A shallow protein surface that mixes greasy and polar groups poses two problems at once: a binder has to cover the hydrocarbon, and it has to repay any polar group that it strips of water. The site considered here, formed by helices and their adjoining loops, lay on 2-amino-4-hydroxy-6-hydroxymethyldihydropteridine diphosphokinase from Lactobacillaceae, an enzyme of folate biosynthesis. All structures and effects below came from computational prediction, and none was confirmed by experiment.

Target sequence: MTTAYLSIGSNLGERQQHLQTAVTLLKAHPAVNQVVVSGLYQTEPVGPVQQDDFLNIAVRLETTLTAPELLDLLHEIEQAGNRERQIHWGPRTIDLDILWFGEAVINTATLQVPHPEMTNRLFVLAPLREVATPERVATVTELIAATTDTKQVMRIGEFEDHANE

Starting minibinder, 81 residues: SEEARRYRALSKRAFNLLAEFINLFRAFERSGGEPEQRRRAKAGFDRLADYLKTDPLDTPAARAAKERYYRDGQQYVPALN

The predicted pose of the binder on its target:
């Protein structure tokens, strides 16, 4: 079992429902266990396109997958949302990123872990601190203090799992 | 081994079919119950269920995985009736 941390964001359409679907699919995968989800965070959009604010969560989980296999799973979750919308190109409904994968340092053409942009993104760091284990929480706090990101982020509530529970 | 490869293929295909179904179910919810979206969601579950029924791998692990994927999808089906 490896502890992995994810960032999940949505900037289009029914943003909360897209986050809920992603969490539902993570929990449904047999190699994914002990899913812990942060509260829900609202951020300003990144980039030149005028949109509503992004919604972001962080997830901690335990997995028997390798880091490349976890990346494949995240891509399948992203692609399933796009297939539902029947969009062949254009903005994604949801983004899932690996932040940490145990203590691994991975730098391949397709995967960088720790995530190279996490230190510059409050919308990643703020939810991440909420799900960080005791051994990680001080690191995330230091990253928040050191970041140059000026975009506002606000915790707007608990994450609500809308699946039939 | 060949059995392990078949199991990984089963698991990957079943997960993809479950993911398709869950997304169709969410679209049905967003529509407020539109008949076309209900039909698409039911068809999505039927594809998952049919695949699990017809895949020939019959190890204890494969049977357990098929039951789990079926149960994970089935929990949403009552809302489609």
């Amino acid at each position: 079992m490896t502890t992995a941390y994810l960032s999940i964001g949505s900037n289009l359409g029914e943003r909360q429902q897209h986050l809920q679907t992603a969490v539902t699919l993570l929990k449904a995968h047999p190699a994914v266990n002990q899913v812990v989800v942060s509260g829900l965070y609202q951020t300003e959009p990144v980039g030149p396109v005028q949109q509503d604010d992004f919604l972001n969560i962080a997830v901690r989980l335990e997995t028997t997958l390798t880091a490349p296999e976890l990346l494949d799973l995240l891509h399948e979750i992203e692609q399933a949302g796009n297939r539902e919308r029947q969009i062949h190109w254009g903005p994604r409904t949801i983004d899932l990123d690996i932040l940490w994968f145990g203590e691994a340092v991975i730098n391949t053409a397709t995967l960088q872990v720790p995530h190279p942009e996490m230190t510059n993104r409050l919308f990643v760091l703020a939810p991440l601190r909420e799900v960080a284990t005791p051994e990680r929480v001080a690191t995330v706090t230091e990253l928040i203090a050191a970041t140059t990101d000026t975009k506002q982020v606000m915790r707007i509530g608990e994450f609500e799992d809308h699946a039939n529970e | 081994s060949e059995e392990a490869r078949r199991y990984r293929a089963l698991s990957k295909r079943a997960f993809n079919l479950l993911a398709e179904f869950i997304n169709l179910f969410r679209a049905f919810e967003r529509s407020g119950g539109e008949p076309e979206q209900r039909r698409r969601a039911k068809a999505g579950f039927d594809r998952l269920a049919d695949y699990l029924k017809t895949d020939p791998l019959d190890t204890p692990a494969a049977r357990a995985a098929k039951e789990r994927y079926y149960r994970d999808g089935q929990q949403y089906v009552p809302a489609l009736n």

In the starting model, the binder's first helix lay across target residues including L25, E76 and I77, while its third helix met the target loop at P30. Each round applied one or more mutations to the current lead, the best design up to that point.

Round 1 tested E20I, which was expected to reduce affinity sharply. The binder's E20, on helix 1, had made no steady contact with the target, yet the isoleucine variant could not be placed reliably. Trading a charge for a greasy, branched side chain may have disturbed the binder itself, but the contacts offered no explanation.

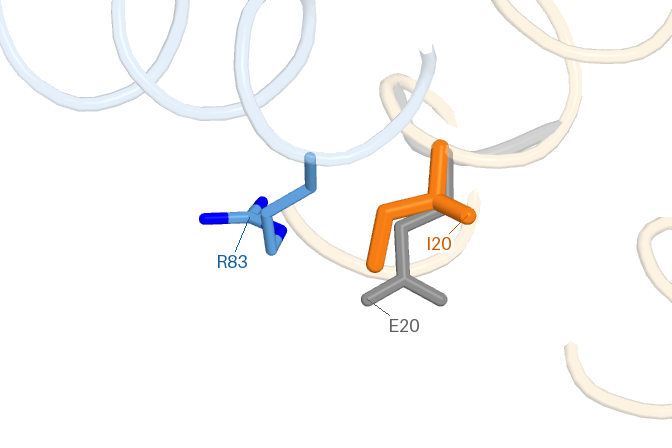
E20I is overlaid on the earlier pose near target R83, with the old side chain in gray, the new one in orange and the target in blue. Only one of the repeated predictions is pictured each time, with dashes for its possible hydrogen bonds; only those that persist from model to model count as bonds in the text.

Round 2 combined K12Y, I22A and Q75T, and the result was expected to be a much weaker binder. On helix 1, K12 had formed a salt bridge with target E76, and I22 had rested against target L25. Q75, on helix 3, had only grazed target N164. No dependable binding mode emerged. Losing the charge pair and shrinking a hydrophobic contact were both plausible causes, but they could not be separated.

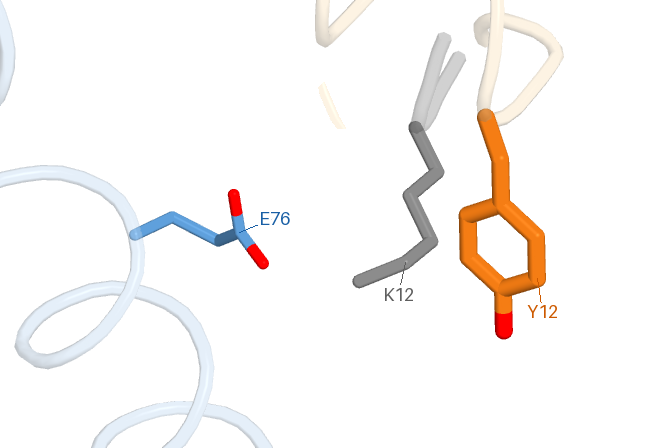
K12Y is shown on the earlier pose beside target E76.

In round 3, E20R was expected to weaken binding greatly. Arginine reversed the charge at a binder position with no stable target partner, and the modelled complex became uncertain. Repulsion from the nearby target R83 was conceivable, although the similar result with isoleucine pointed more simply to the loss of the glutamate.

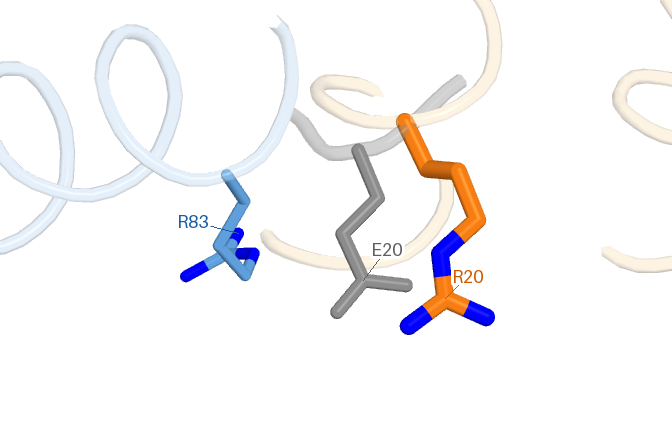
E20R appears next to target R83.

R26T, R68Y and Y76E, made together in round 4, were expected to reduce affinity severely. The long R26 side chain on helix 1 had hydrogen bonded to target T21, T24 and the backbone of Q17, while lying against Q17 and H162. On helix 3, R68 had leaned on target P30, and Y76 had made only glancing contact. With both helices altered and no trustworthy structure for the complex, no single mutation could be blamed.

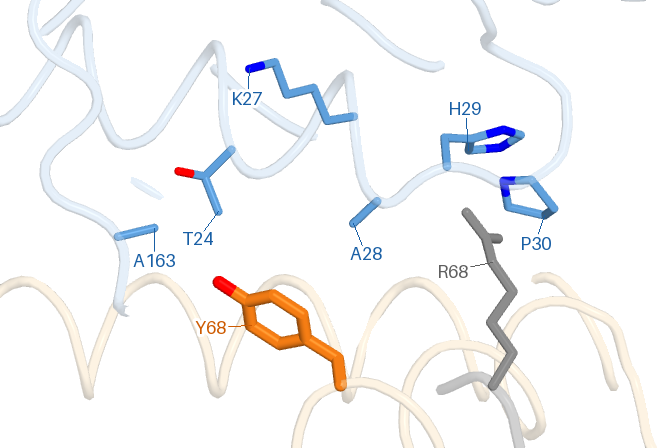
R68Y is superimposed on the earlier pose among target T24, K27, A28, H29, P30 and A163.

Round 5 introduced F25P and gave what was expected to be a far weaker binder. The binder's F25 had no persistent target contact, and the variant found no clear position on the enzyme. Proline lacks the amide hydrogen needed for helical hydrogen bonding, so it probably distorted helix 1, which carried much of the interface.

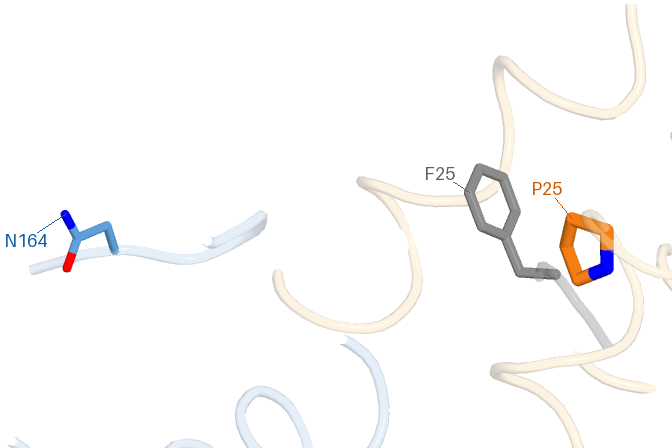
F25P is drawn with target N164.

The mutation in round 6, F15I, was expected to reduce affinity. From helix 1, the F15 ring had touched target L25, H29, L73, E76 and I77, whereas the isoleucine variant had no reliable placement. Isoleucine is also hydrophobic, which suggested that this patch called for the reach and flat shape of the ring as well as its greasiness.

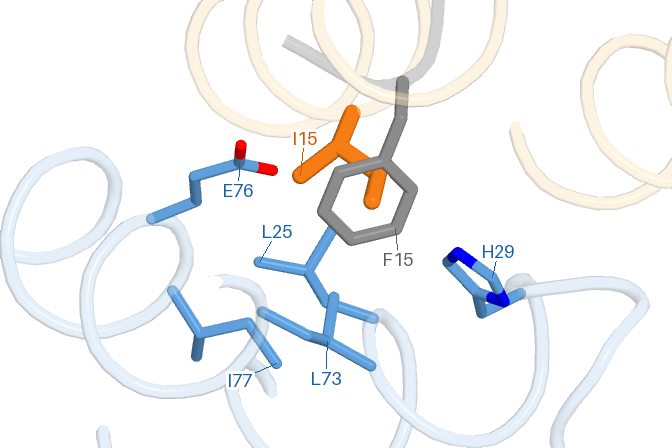
F15I is shown amid target L25, H29, L73, E76 and I77.

Round 7 joined K12R, E20R and R68Y, and a large loss of affinity was expected. The binder's K12 had paired with target E76 and its R68 had touched target P30, but the new complex was too uncertain to show what replaced these contacts. Because E20R had been very damaging alone, the result said little about its two companions.

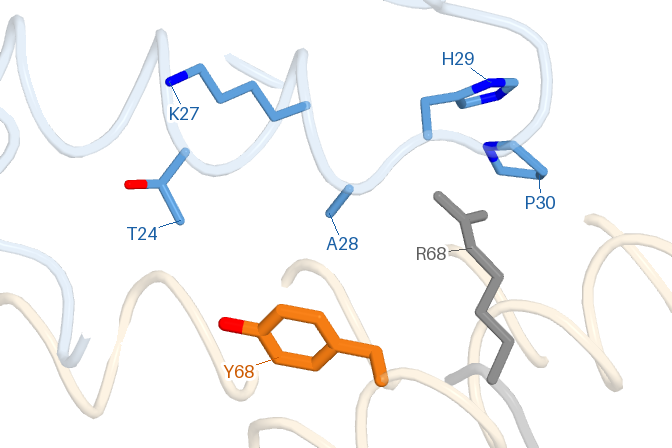
R68Y is set on the earlier pose near target T24, K27, A28, H29 and P30.

With I22N, in round 8, the design was expected to be a much weaker binder. The binder's I22 had met target L25, hydrocarbon against hydrocarbon, and the variant yielded no convincing complex. An amide pressed against leucine would give up water without gaining a hydrogen bond, a likely source of the penalty.

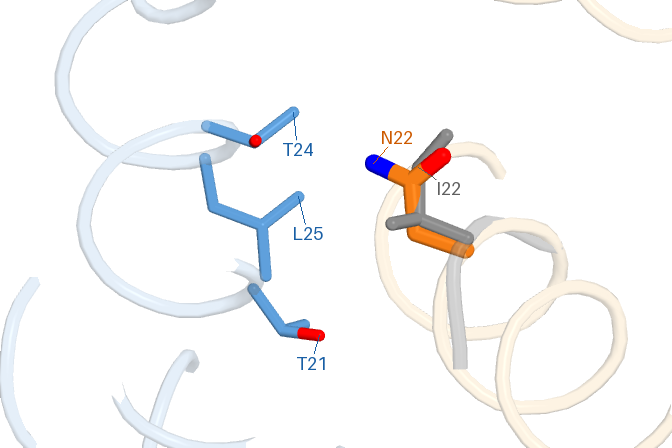
I22N is overlaid on the earlier pose facing target T21, T24 and L25.

Round 9 placed L18I, I22L and A27T on helix 1, a set expected to reduce affinity substantially. The binder's I22 had contacted target L25, while its L18 and A27 had merely brushed target A28 and E84, respectively. The variant could not be positioned with confidence. Two new beta-branched side chains, which tend to suit helices less well, may have compounded a change of shape at position 22.

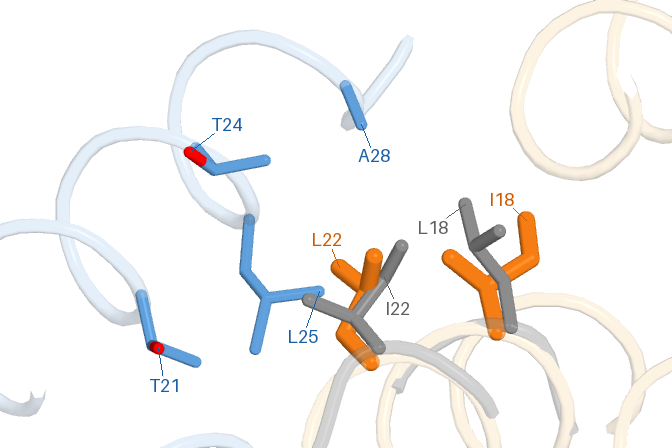
I22L and L18I appear on the earlier pose with target T21, T24, L25 and A28.

In round 10, F15R was expected to give a far weaker binder. The ring that had covered target L25, L73 and I77 was gone, and no credible arrangement took shape. Although target E76 offered a possible charge partner, arginine was presumably a poor match for the hydrocarbon around it. The starting design remained the current lead.

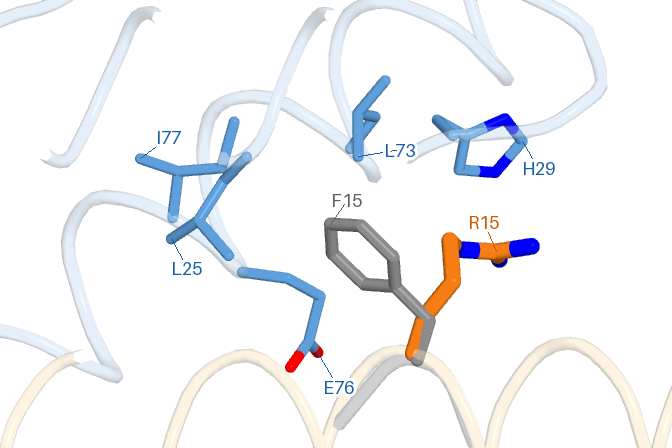
F15R is placed on the earlier pose among target L25, H29, L73, E76 and I77.

Round 11 tested Y69F, which was expected to enhance affinity. This helix 3 ring lay against target P30 both with and without its hydroxyl. The neighbouring binder residue R68, however, left target P30 and formed a hydrogen bond to the backbone of target K27. The gain may have reflected a better local fit to the target loop, and the variant became the current lead.

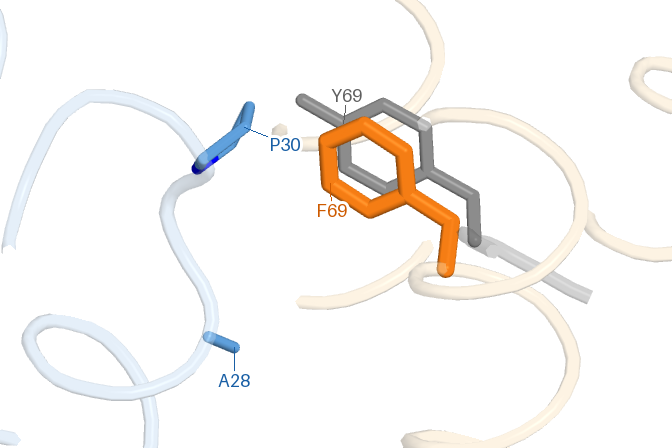
Y69F is shown beside target A28 and P30.

R68E, in round 12, was expected to reduce affinity steeply. The binder's arginine had donated a hydrogen bond to the backbone of target K27, and with glutamate the complex was no longer well defined. A carboxylate cannot donate to a carbonyl oxygen and would tend to repel it, which could account for the loss.

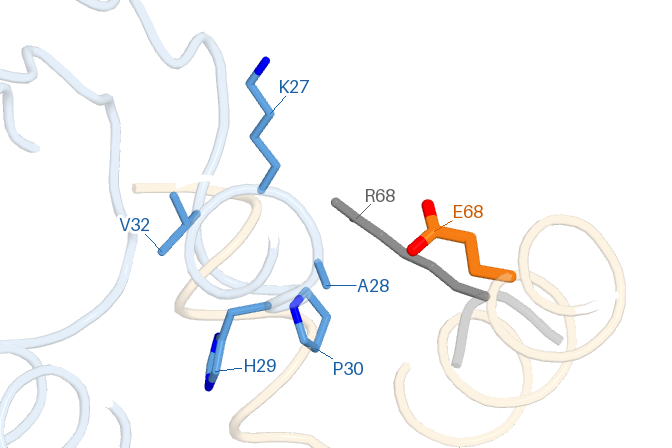
R68E is superimposed on the earlier pose by target K27, A28, H29, P30 and V32.

Round 13 tried R68K, and the variant was expected to be a stronger binder. Lysine kept the hydrogen bond to the backbone of target K27 and added one to that of target A28. Its compact ammonium group probably fitted the carbonyls at the end of the target helix better than the broad guanidinium had. K68 joined F69 in the current lead.

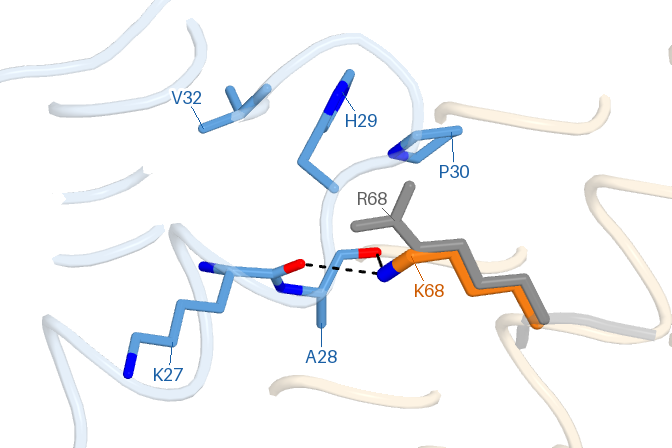
R68K is drawn with target K27, A28, H29, P30 and V32.

In round 14, S11V was expected to enhance affinity. The serine on helix 1 had scarcely reached target H29 and P30, whereas valine settled against both. Its methyl groups seemed to fill space beside the two rings, and V11 was carried forward.

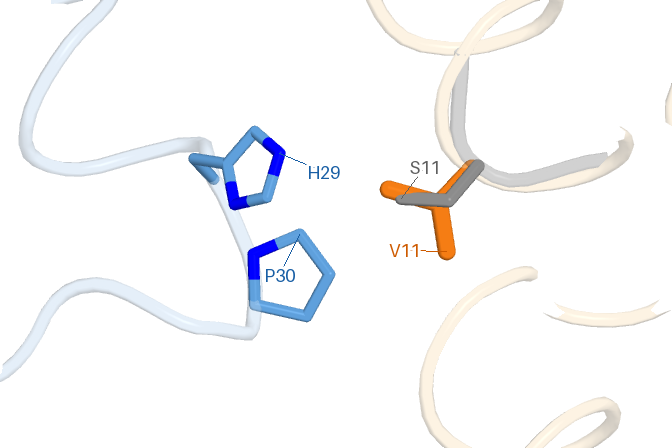
S11V appears alongside target H29 and P30.

Round 15 made the reversion F69Y, which was expected to produce a much weaker binder. Tyrosine retained target P30 and also touched A28. The binder's I22 gained contact with target T21 and T24, and its N23 bonded to the backbone of target A80. Against this, binder F15, N16 and R30 lost interactions with target H29, E76 and Q17, respectively. The hydroxyl may have shifted the whole binder, although these mixed changes did not explain so large a penalty. The current lead kept F69.

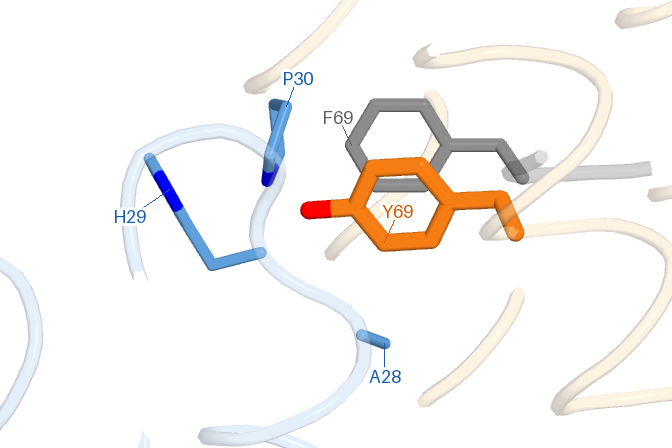
F69Y is shown near target A28, H29 and P30.

Round 16 tested I22L alone, and affinity was expected to fall. Leucine touched target T21 and T24 as well as L25, and new contacts appeared elsewhere, including a hydrogen bond from binder Y76 to target T24. Yet binder F15 and N16 both parted from target E76, and binder R30 lost its hydrogen bond to target Q17. Moving the side chain's branch point apparently traded better contacts for poorer ones, so I22 stayed.

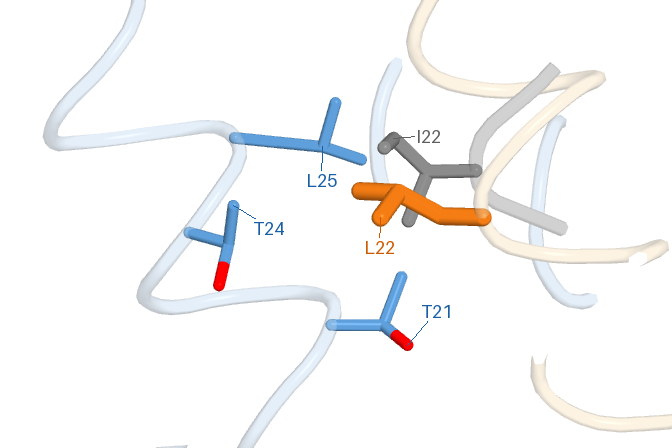
I22L is drawn against target T21, T24 and L25.

F15E, the mutation in round 17, was expected to reduce affinity greatly. The binder's phenylalanine had still covered the patch around target L25, L73 and I77, and without it no reliable complex was obtained. Glutamate would bring a charge onto that hydrocarbon and close to the like-charged target E76. Both charged replacements had fared worse than isoleucine, consistent with a need for nonpolar bulk.

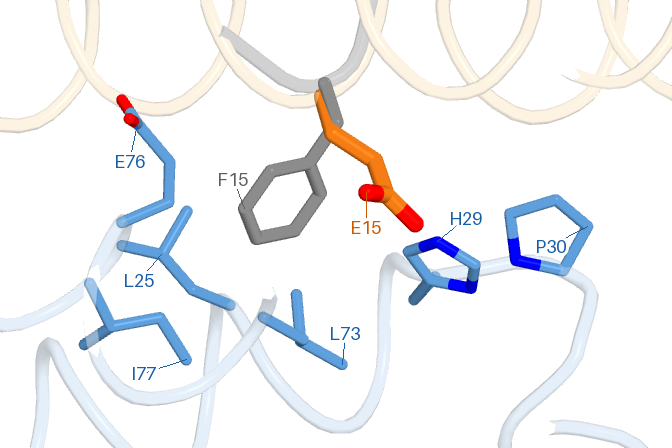
F15E is overlaid on the earlier pose among target L25, H29, P30, L73, E76 and I77.

Round 18 combined R26N, F69Y and D72A, giving a design expected to be a stronger binder. In the current lead, R26 had lain against target Q17 and hydrogen bonded to T21. Asparagine did both and also bonded to Q17, as an amide able to donate and accept might. On helix 3, Y69 added target A28 to its P30 contact, while A72, like the aspartate before it, only skimmed the target. Binder I22 spread onto target T21 and T24, and binder N23 bonded to the backbone of target A80, but binder F15, N16 and K68 lost interactions with target H29, E76 and A28, respectively. Since F69Y alone had been strongly unfavorable, its effect evidently depended on one or both of the other mutations, whose shares could not be separated. All three were kept.

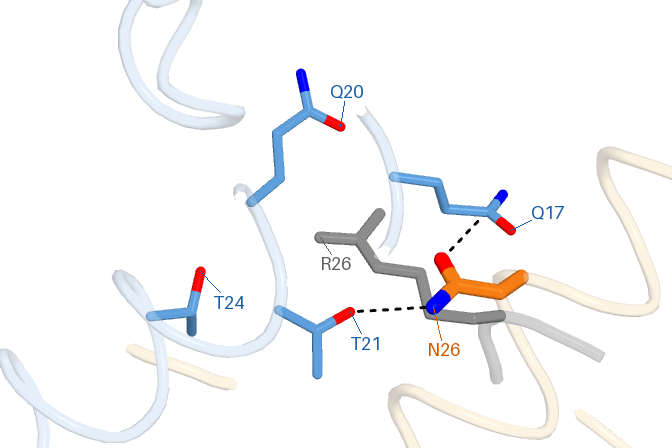
R26N is shown with target Q17, Q20, T21 and T24.

This variant was the best of the series and was expected to be a far stronger binder than the start. It differed by S11V, R26N, R68K and D72A, position 69 having returned to tyrosine.

Final sequence: SEEARRYRALVKRAFNLLAEFINLFNAFERSGGEPEQRRRAKAGFDRLADYLKTDPLDTPAARAAKEKYYRAGQQYVPALN

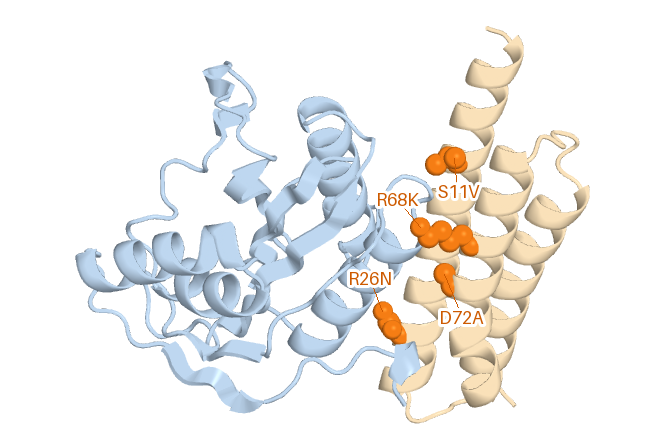
The whole final complex is shown with the target in pale blue, the binder in pale orange and the side chains that differ from the start as orange spheres.

For this target, the predictions favored a hydrophobic stripe along binder helix 1: valine at 11 against target H29 and P30, phenylalanine at 15 over target L25, L73 and I77, and isoleucine at 22 beside target L25, which binder L18 and A19 also touched in the final model. Polar groups bordered the stripe, with binder N23 bonding to the backbone of target A80, binder N26 to target Q17 and T21, and binder R30 to target Q17, although none of these was tested alone. On helix 3, the predictions favored lysine at 68 as a donor to the target backbone around K27. An aromatic ring at 69 lay on target P30, with phenylalanine preferred in direct comparisons and tyrosine accommodated alongside N26 and A72. The changes to avoid in the binder were a charge or a smaller side chain at 15, a polar or differently branched one at 22, an acid at 68, proline within helix 1, and isoleucine or arginine in place of E20, which mattered despite having no steady contact with the target.